The target was a methyltransferase from Actinomycetes, or possibly one domain of it.

Target sequence: MGFDRLEEIVADAREQGWFVEGSANDEQLAFLRAAAAGVEVRQIAEIGFNAGFSSHAFLDANPGARVTSFDLAEHQYVSAAKKHIDEEFPGRHTLIAGDSLETVPQFGDSEPDQRFDLIFIDGGHTYDIARADITNMRRLAHEKTVLIFDDLPAGMPQITSRVRSAEHAGHSGRRA

Starting binder sequence: MKALFYRDKETGNTIAVLRVKPEDWTDDAIDFLVDKLEDMEKNDFDIEPKSFEELKEEFKEEFL

Co-folded model of the target and the binder:
């Protein structure tokens, strides 16, 4: 019932004609579980909650972990998934609704001492947005933080057309 | 400054796993990462696909 409930929520959304990103790629979820399973992983941030599968994987894989998710949270299936996550993992999940370009910096201002051990950025946006999300997480990282960036604009491989024309606006050719 | 890059052959998705000290998260380093992700998605970057078991083993060896 627990993890099956997220699948039911996704199925209901798709019957209503919504494209639901982050369909469960079991192999990717197994990797995320492995990344979260370390005893030193206690605070996890994610940009992109969607249908809650990655949050579920983190929380289920590591009972000592808390997850803070940043998501636009505009679709009804996000609210249903959030409710289920709270029922299964009481007290262990926070959803911050809004545009991550605004909410992540605001979180950093309101929680200036918070650091995350694992940061998962669930992409699928322009490279300008990806750059900003990575930049904004910088103040929330520590020297052992692991960042996982997963670009999922091709969650349905045959349908992805990226809006990439604007991503080159400022920083061509730069190197670390 | 550890980075693993993985391209899922079936979906074309790019996964990057990295550990960088916050002071080394310079604007240049972020631009390099984003440019590299873009190159991988255009198939200009020659990375052989890996199994998730290989990625998991490398993650544990290099990040833990």
């Amino acid at each position: 019932m627990g993890f099956d409930r997220l699948e039911e929520i996704v199925a209901d959304a798709r019957e209503q004609g919504w494209f639901v990103e982050g369909s469960a790629n079991d192999e990717q979820l197994a990797f995320l579980r492995a990344a979260a399973a370390g005893v030193e992983v206690r605070q996890i941030a994610e940009i992109g909650f969607n249908a809650g599968f990655s949050s579920h994987a983190f929380l289920d894989a590591n009972p000592g972990a808390r997850v803070t998710s940043f998501d636009l949270a505009e679709h009804q299936y996000v609210s249903a998934a959030k409710k289920h996550i709270d029922e299964e993992f009481p007290g262990r999940h926070t959803l911050i609704a809004g545009d991550s370009l605004e909410t992540v910096p605001q979180f950093g201002d309101s929680e200036p001492d918070q650091r995350f051990d694992l940061i998962f950025i669930d992409g699928g946006h322009t490279y300008d947005i990806a750059r900003a999300d990575i930049t904004n997480m910088r103040r929330l990282a520590h020297e052992k933080t692991v960042l996982i960036f997963d670009d999922l604009p091709a969650g349905m491989p045959q349908i992805t057309s990226r809006v990439r024309s604007a991503e080159h606006a400022g920083h061509s050719g730069r190197r670390a | 400054m550890k980075a693993l890059f993985y391209r899922d052959k079936e979906t074309g998705n790019t996964i990057a796993v990295l550990r960088v000290k916050p002071e080394d998260w310079t604007d240049d380093a972020i631009d390099f990462l984003v440019d590299k992700l873009e190159d991988m998605e255009k198939n200009d970057f020659d990375i052989e696909p890996k199994s998730f078991e290989e990625l998991k083993e490398e993650f544990k060896e290099e990040f833990l």

All structures and outcomes here were computed with a structural model, so they are plausible but have not been tested by experiment.

The first candidate made the substitutions N13A and R19Y in the binder's second strand, and it ranked worse than the starting design. N13 had rested against target D151 and L152, while R19 had hydrogen-bonded to the backbone of target K144. The model could not place the new binder reliably, so the loss of those contacts was only a possible explanation. The starting design remained the running best.

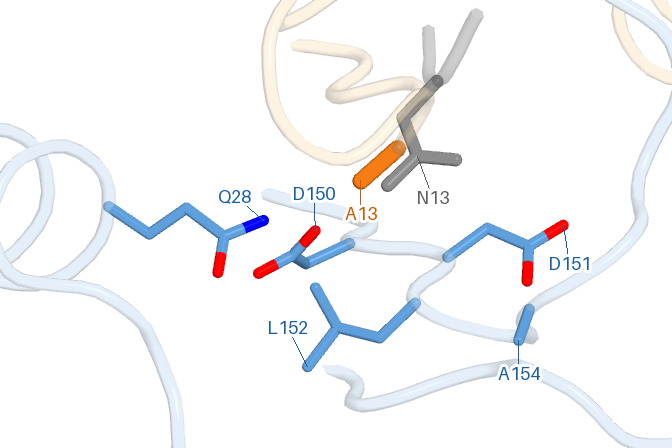
N13A near target D151 and L152, with the old side chain in gray, the new one in orange and target residues in blue. Each close-up shows one of several predicted models, with close polar atoms joined by dashes; the text follows the consensus of the predictions, so the two can differ.

With V20N in a binder loop and E38L in the first helix, the predicted effect was negative. Asparagine, like valine, only grazed target H142 and T145, and leucine kept the glutamate's contact with target Y127. The binder moved and picked up contacts elsewhere, none of which explained the decline. Neither substitution was kept.

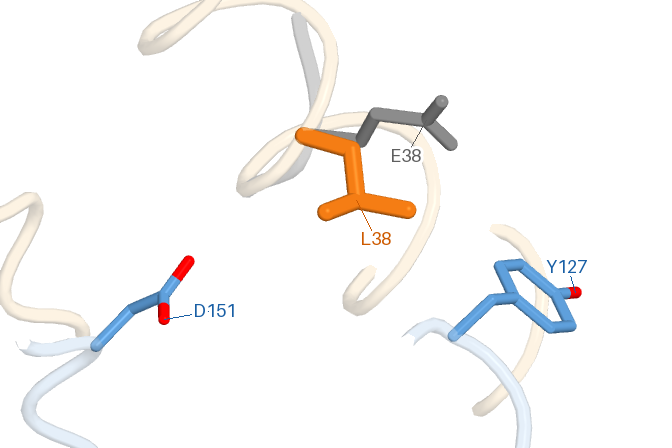
E38L beside target Y127 and D151, with the old binder laid onto the new pose.

Computed binding went up for T14V and F52W. Position 14, in the second strand, hydrogen-bonded to target D151 through its backbone, a bond that valine preserved. In the second helix, tryptophan covered target E27, Q28 and F31, as phenylalanine had. The binder settled differently, bringing its K56 against target F31. The larger ring may have covered this helical surface better, although valine's preference for strands could also have helped. This candidate became the running best.

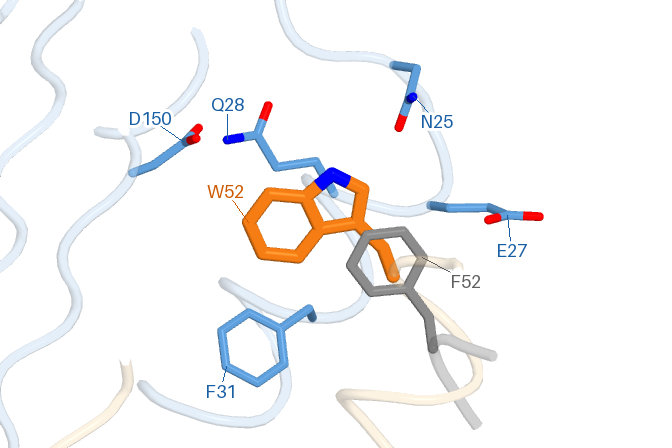
F52W with target E27, Q28 and F31.

The pair L18R and L37F ranked far worse and was discarded. Binder L18, in the second strand, had touched target L147 and bonded to its backbone, while L37, in the first helix, had lain against target F149. No dependable complex emerged. A charge beside a hydrophobic residue and a rigid ring in place of leucine were both plausible causes.

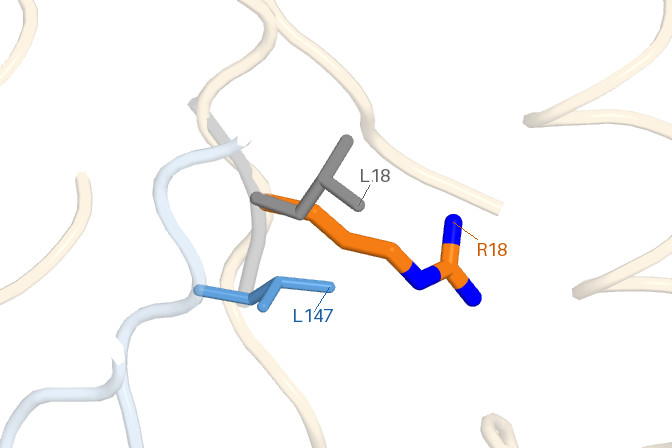
L18R beside target L147.

Combining V17A, L37A and E53R made the binder much less likely to bind, by the model, and left its placement uncertain. Binder V17 had reached from the strand to target F31 and I148, and L37 had met target F149, whereas E53 in the second helix had hardly reached target E27. The alanines probably removed useful hydrophobic surface. Position 37 had now fared badly with both a larger and a smaller residue, though never as the sole change. The running best stood.

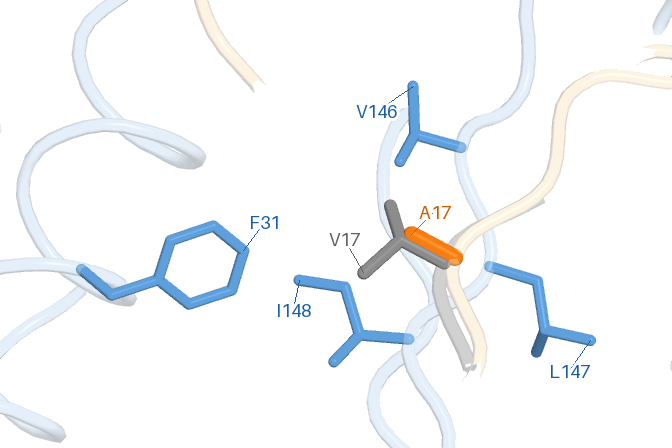
V17A near target F31 and I148, with the variant laid onto the earlier design's pose.

The next candidate carried D28E, E41K and E61K, and the predicted effect was positive. Binder positions 28 and 61 had no lasting target contact before or after. In the first helix, E41 had hydrogen-bonded to target Y127 and, in the starting design, had sat near the similarly charged target D151. In a rearranged complex, K41 formed a salt bridge with D151 and a hydrogen bond to the backbone of target H125. Matching the target's charge was the likeliest source of the gain, though it was not tested alone. All three substitutions were carried forward.

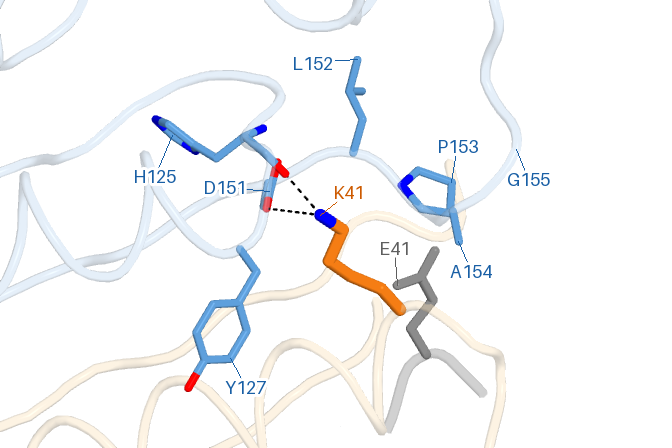
E41K with target H125, Y127, D151 and A154.

Computed binding fell steeply with V17W and V34A, and the model found no convincing arrangement. Tryptophan may have been too bulky for the space that binder V17 occupied by target F31 and I148. Alanine may have been too short to replace V34, in the first helix, against target Y127 and R131. Together with the earlier V17A, this suggested that position 17 needed an intermediate size. The pair was dropped.

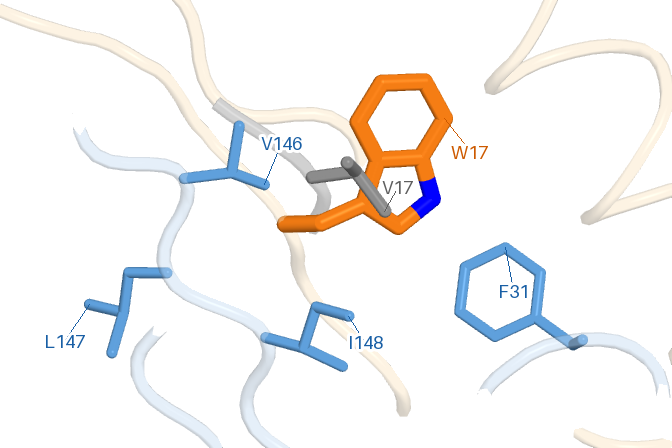
V17W near target F31 and I148.

R19L and K21I together ranked far below the running best and were not retained. Binder K21, in a loop, had only brushed target E143, but R19 had hydrogen-bonded to the backbone of target K144, which a leucine side chain cannot do. That loss was a reasonable suspect, although the new complex was too uncertain to confirm it.

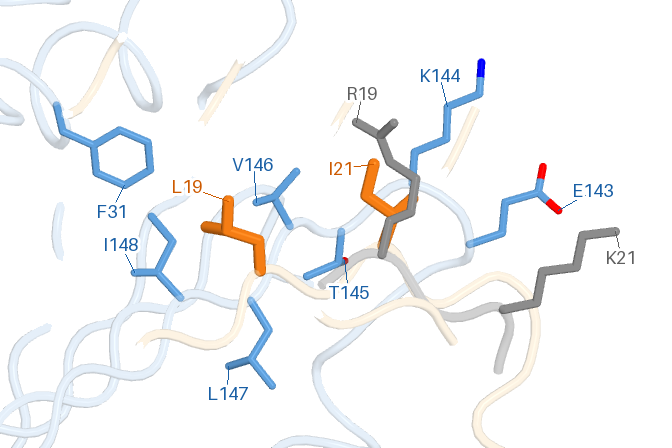
R19L and K21I near target E143 and K144, with the variant laid onto the earlier design's pose.

For L18V and V34E, the predicted effect was strongly negative. Binder V18 kept the backbone bond to target L147 but lost the side-chain contact. E34 gained a hydrogen bond to target Y127 and a salt bridge with target R131. However, the binder shifted, separating its I30 from target I134 and breaking the hydrogen bond between its D35 and Y127. The new polar contacts may not have repaid the cost of placing a charge where valine had fitted. The running best was unchanged.

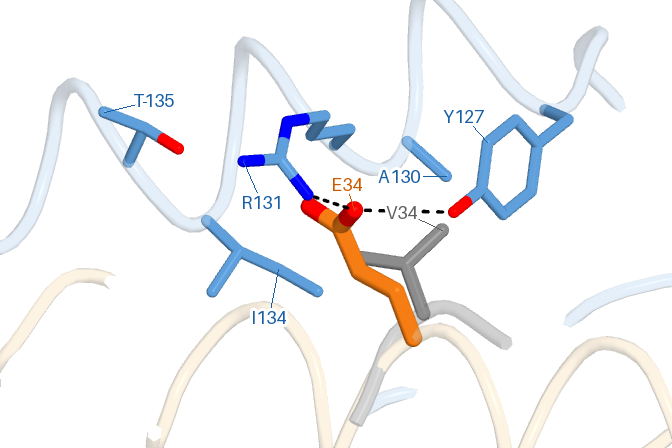
V34E with target Y127 and R131.

K41R and W52I left computed binding about level. Arginine kept the salt bridge with target D151 and lay along target L152 to A154, exchanging lysine's hydrogen bond to H125 for a backbone bond with A154. Isoleucine still met target E27, Q28 and F31, but not D150, which tryptophan had by then reached. Either both substitutions were tolerated or their effects cancelled. The running best kept K41 and W52.

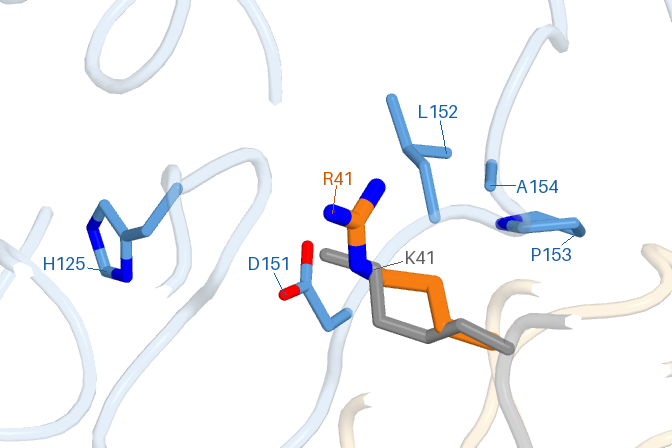
K41R with target D151, L152, P153 and A154.

A candidate with A16I, P22H and W52L ranked worse and was set aside. Binder position 16 kept its backbone bond to target F149. In the loop, P22 had rested on target H142 and E143, whereas histidine only skimmed that region. L52 retained target E27 and F31 but lost Q28 and D150, and the binder's repositioning took its L33 off target I134. Looser contact in several places may have added up. Since isoleucine had been accepted at position 52, losing the ring was not a sufficient explanation.

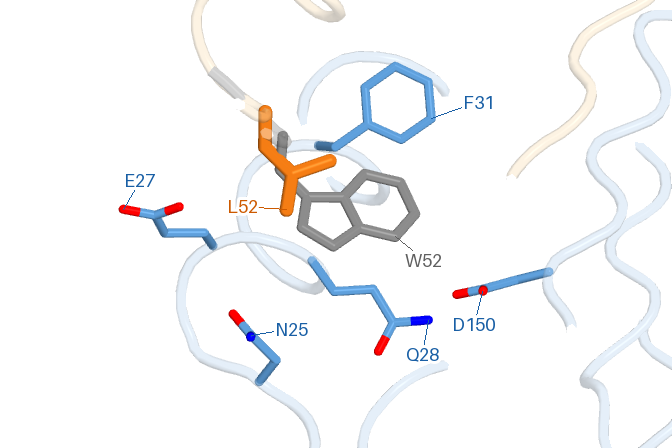
W52L near target E27, Q28 and F31.

With I15L and L18A, both in the second strand, the binder became much more likely to bind, by the model. Binder I15 had made only glancing contact with target F149 and D150, but leucine fitted against F31, I148 and D150. A18 gave up side-chain contact with target L147 while keeping the backbone bond. Some contacts were traded elsewhere, and binder W25 gained a hydrogen bond to the backbone of target I134. Leucine, which branches farther from the backbone than isoleucine, may have reached the hydrophobic patch more easily, while alanine may have let the strand seat better. This became the running best.

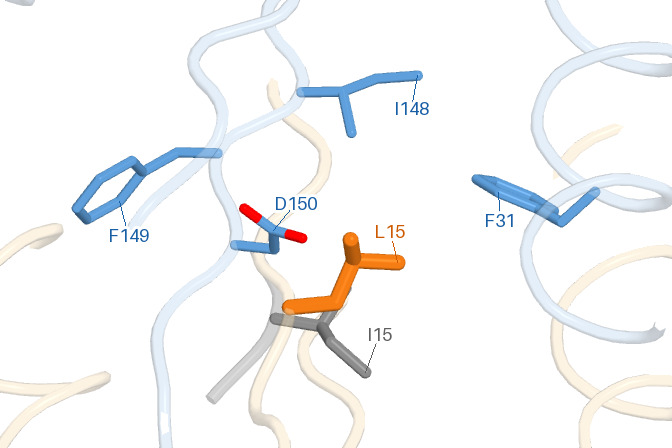
I15L with target F31, I148 and D150.

T11V, D35H and K42G sent computed binding sharply down. Binder loop position 11 stayed at the fringe of the interface near target N25, and position 42 lost a faint contact with target A154. More tellingly, H35 lost the hydrogen bond and close contact that D35 had made with target Y127, and binder W25 lost its bond to target I134. Glycine may also have destabilized the first helix. None of the three was adopted.

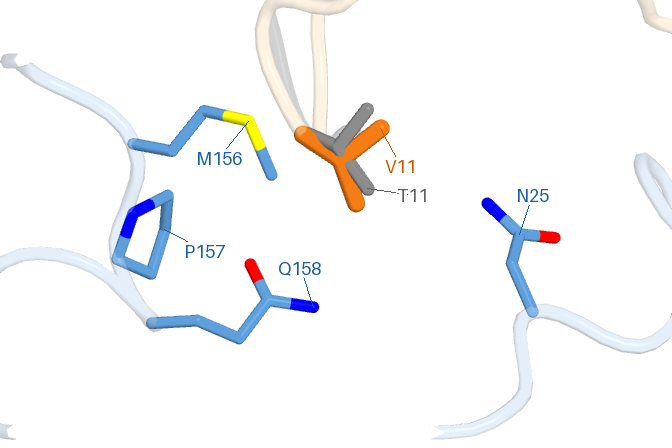
T11V near target N25 and M156.

The predicted effect of A18L and L55I was negative, so the running best stayed. Restoring binder L18 recovered side-chain contact with target L147, but binder L15 lost target I148 and binder V17 lost target F31. In the second helix, position 55 touched F31 with either side chain. Bulk at position 18 therefore seemed to hinder its neighbors, although a contribution from L55I could not be excluded.

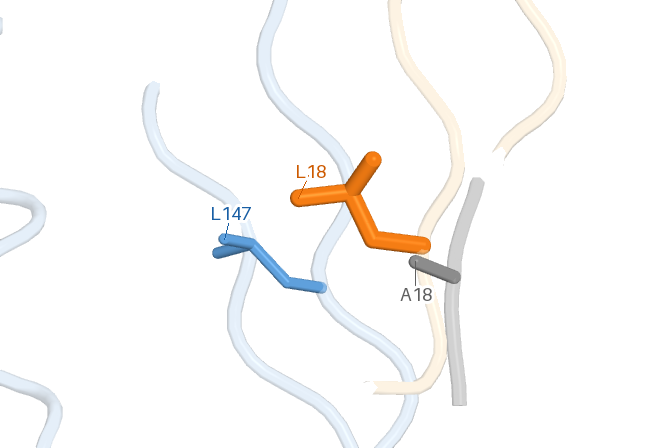
A18L beside target L147.

R19Y returned alongside F59M, and this candidate ranked far worse. Tyrosine lay against target K144 without arginine's hydrogen bond to its backbone. In the binder's second helix, F59 had covered target F31, A35 and V146, whereas methionine made no persistent contact. The binder also moved, and its V17 lost target I148. Giving up both a polar bond and an aromatic anchor probably accounted for the drop, and the candidate was abandoned.

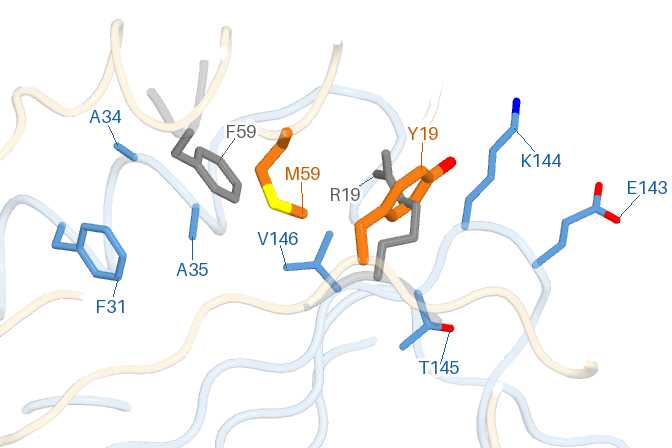
R19Y and F59M near target K144, F31, A35 and V146.

D8E with L15R also lowered computed binding greatly. In the binder's first strand, E8 kept the hydrogen bond to target N25 and added one to the backbone of Q28, but brought its negative charge close to target E27. R15 formed a salt bridge with target D150 while still lying against hydrophobic F31 and I148. Binder W25 again lost its bond to target I134. Repulsion at position 8 or a partly buried charge at 15 may have outweighed the new bonds. Neither was carried forward.

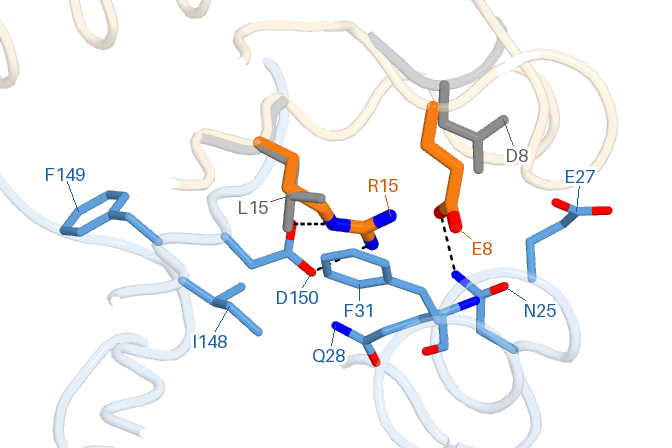
L15R and D8E with target N25, E27, F31, I148 and D150.

By the model, D35T and K56D made binding far less likely. Binder T35 still hydrogen-bonded to target Y127 but no longer fitted closely against it. K56 had lain on target F31, presumably through the nonpolar stem of its side chain, and the short aspartate scarcely reached it. Binder W25 also lost its hold on target I134 and L147. Weaker contact from both helices was a plausible cause, and the running best was retained.

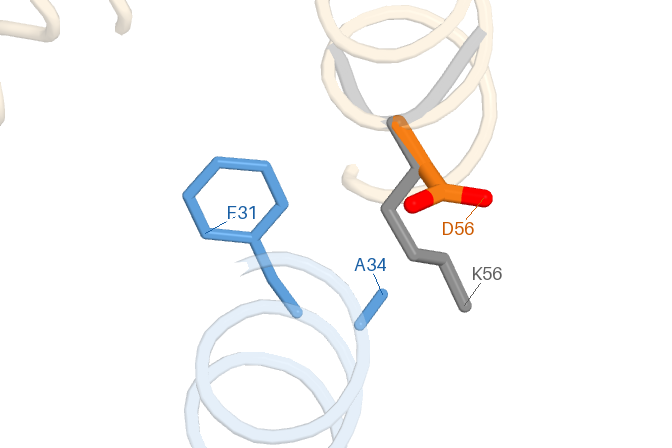
K56D near target F31 and A34, with the old binder laid onto the new pose.

The candidate with P22L and I30A ranked better. Proline had touched target H142 and E143, while leucine also reached R138 and A141 and hydrogen-bonded through its backbone to R138 and E143. Unlike proline, leucine has a backbone NH to donate, but histidine had not engaged this loop well, so side-chain fit probably mattered too. In the first helix, A30 kept target I134 and gave up R131 and T135. Binder D27 lost its salt bridge with target R138, and both D27 and D31 came to rest against R131, perhaps helped by the room alanine left. The pair entered the running best.

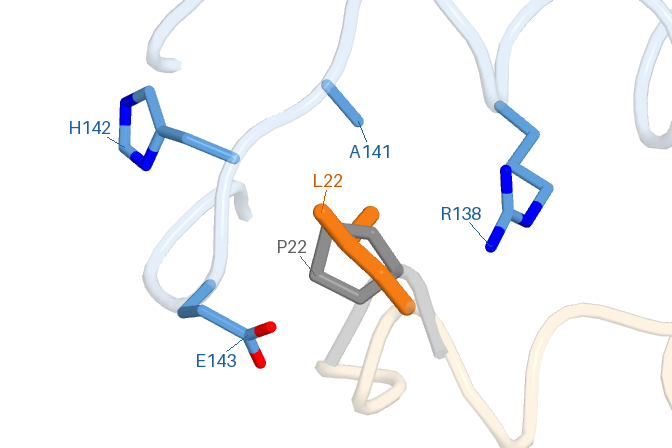
P22L with target R138, A141, H142 and E143.

A18F and V34Y had a large negative predicted effect and were not kept. Binder F18 added side-chain contact with target L147, while Y34 retained valine's contacts with target Y127, A130 and F149 but lost R131. Farther away, binder T11, N13 and V14 lost contacts with target N25, Q28 and D151, respectively. The two rings may have been too large to let the rest of the binder seat properly.

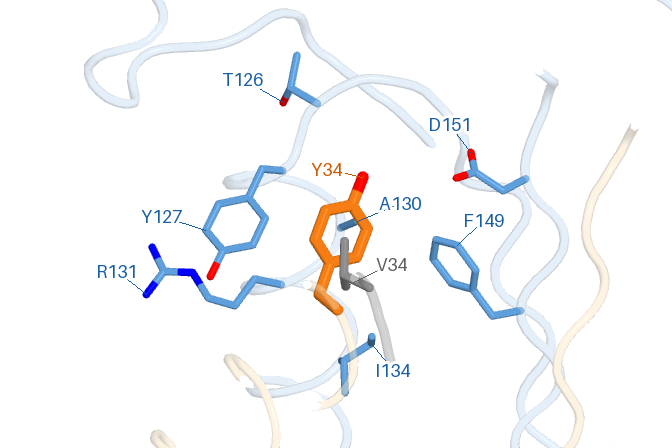
V34Y with target Y127, A130, R131 and F149.

The best design overall was therefore the candidate that introduced P22L and I30A, which also carried T14V, I15L, L18A, D28E, E41K, F52W and E61K. It ranked far better than the starting design, and the model was confident in its interface.

Final binder sequence: MKALFYRDKETGNVLAVARVKLEDWTDEAADFLVDKLEDMKKNDFDIEPKSWEELKEEFKKEFL

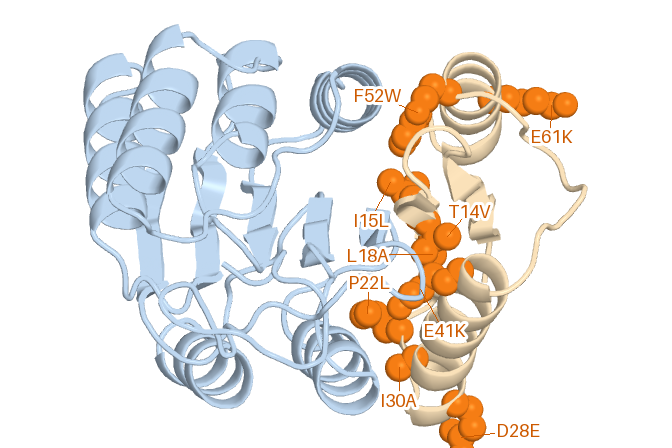
The final complex, with the target in pale blue, the binder in pale orange and side chains that differ from the start as orange spheres.

Taken together, the predictions favored a binder strand paired with the target's strand, with backbone hydrogen bonds from binder positions 14, 16 and 18 to target D151, F149 and L147. Along that strand they favored leucine at 15 and valine at 17 against target F31 and I148, a small residue at 18, and arginine at 19 to reach the backbone of target K144. The binder's second helix covered the same F31 region with W52, L55, K56 and F59, and position 52 appeared to accept isoleucine as well.

Elsewhere, the predictions favored binder L22 and W25 against the target segment from I134 to E143. In the first helix they favored alanine at 30, valine at 34 and leucine at 37 over the surface formed by target I134, Y127 and F149. Charged residues suited the borders of that surface: binder D27 and D31 toward target R131, binder D35 toward target Y127, and lysine or arginine at 41 toward target D151.

The predictions disfavored charges at binder positions 15, 18 and 34, even where a salt bridge formed, as well as bulky rings at 17, 18, 34 and 37 and alanine at 17, 34 and 37. Replacing R19, D35, K56 or F59 also went with poorer ranks. Because every candidate combined substitutions, these preferences were inferences, best supported where several candidates agreed.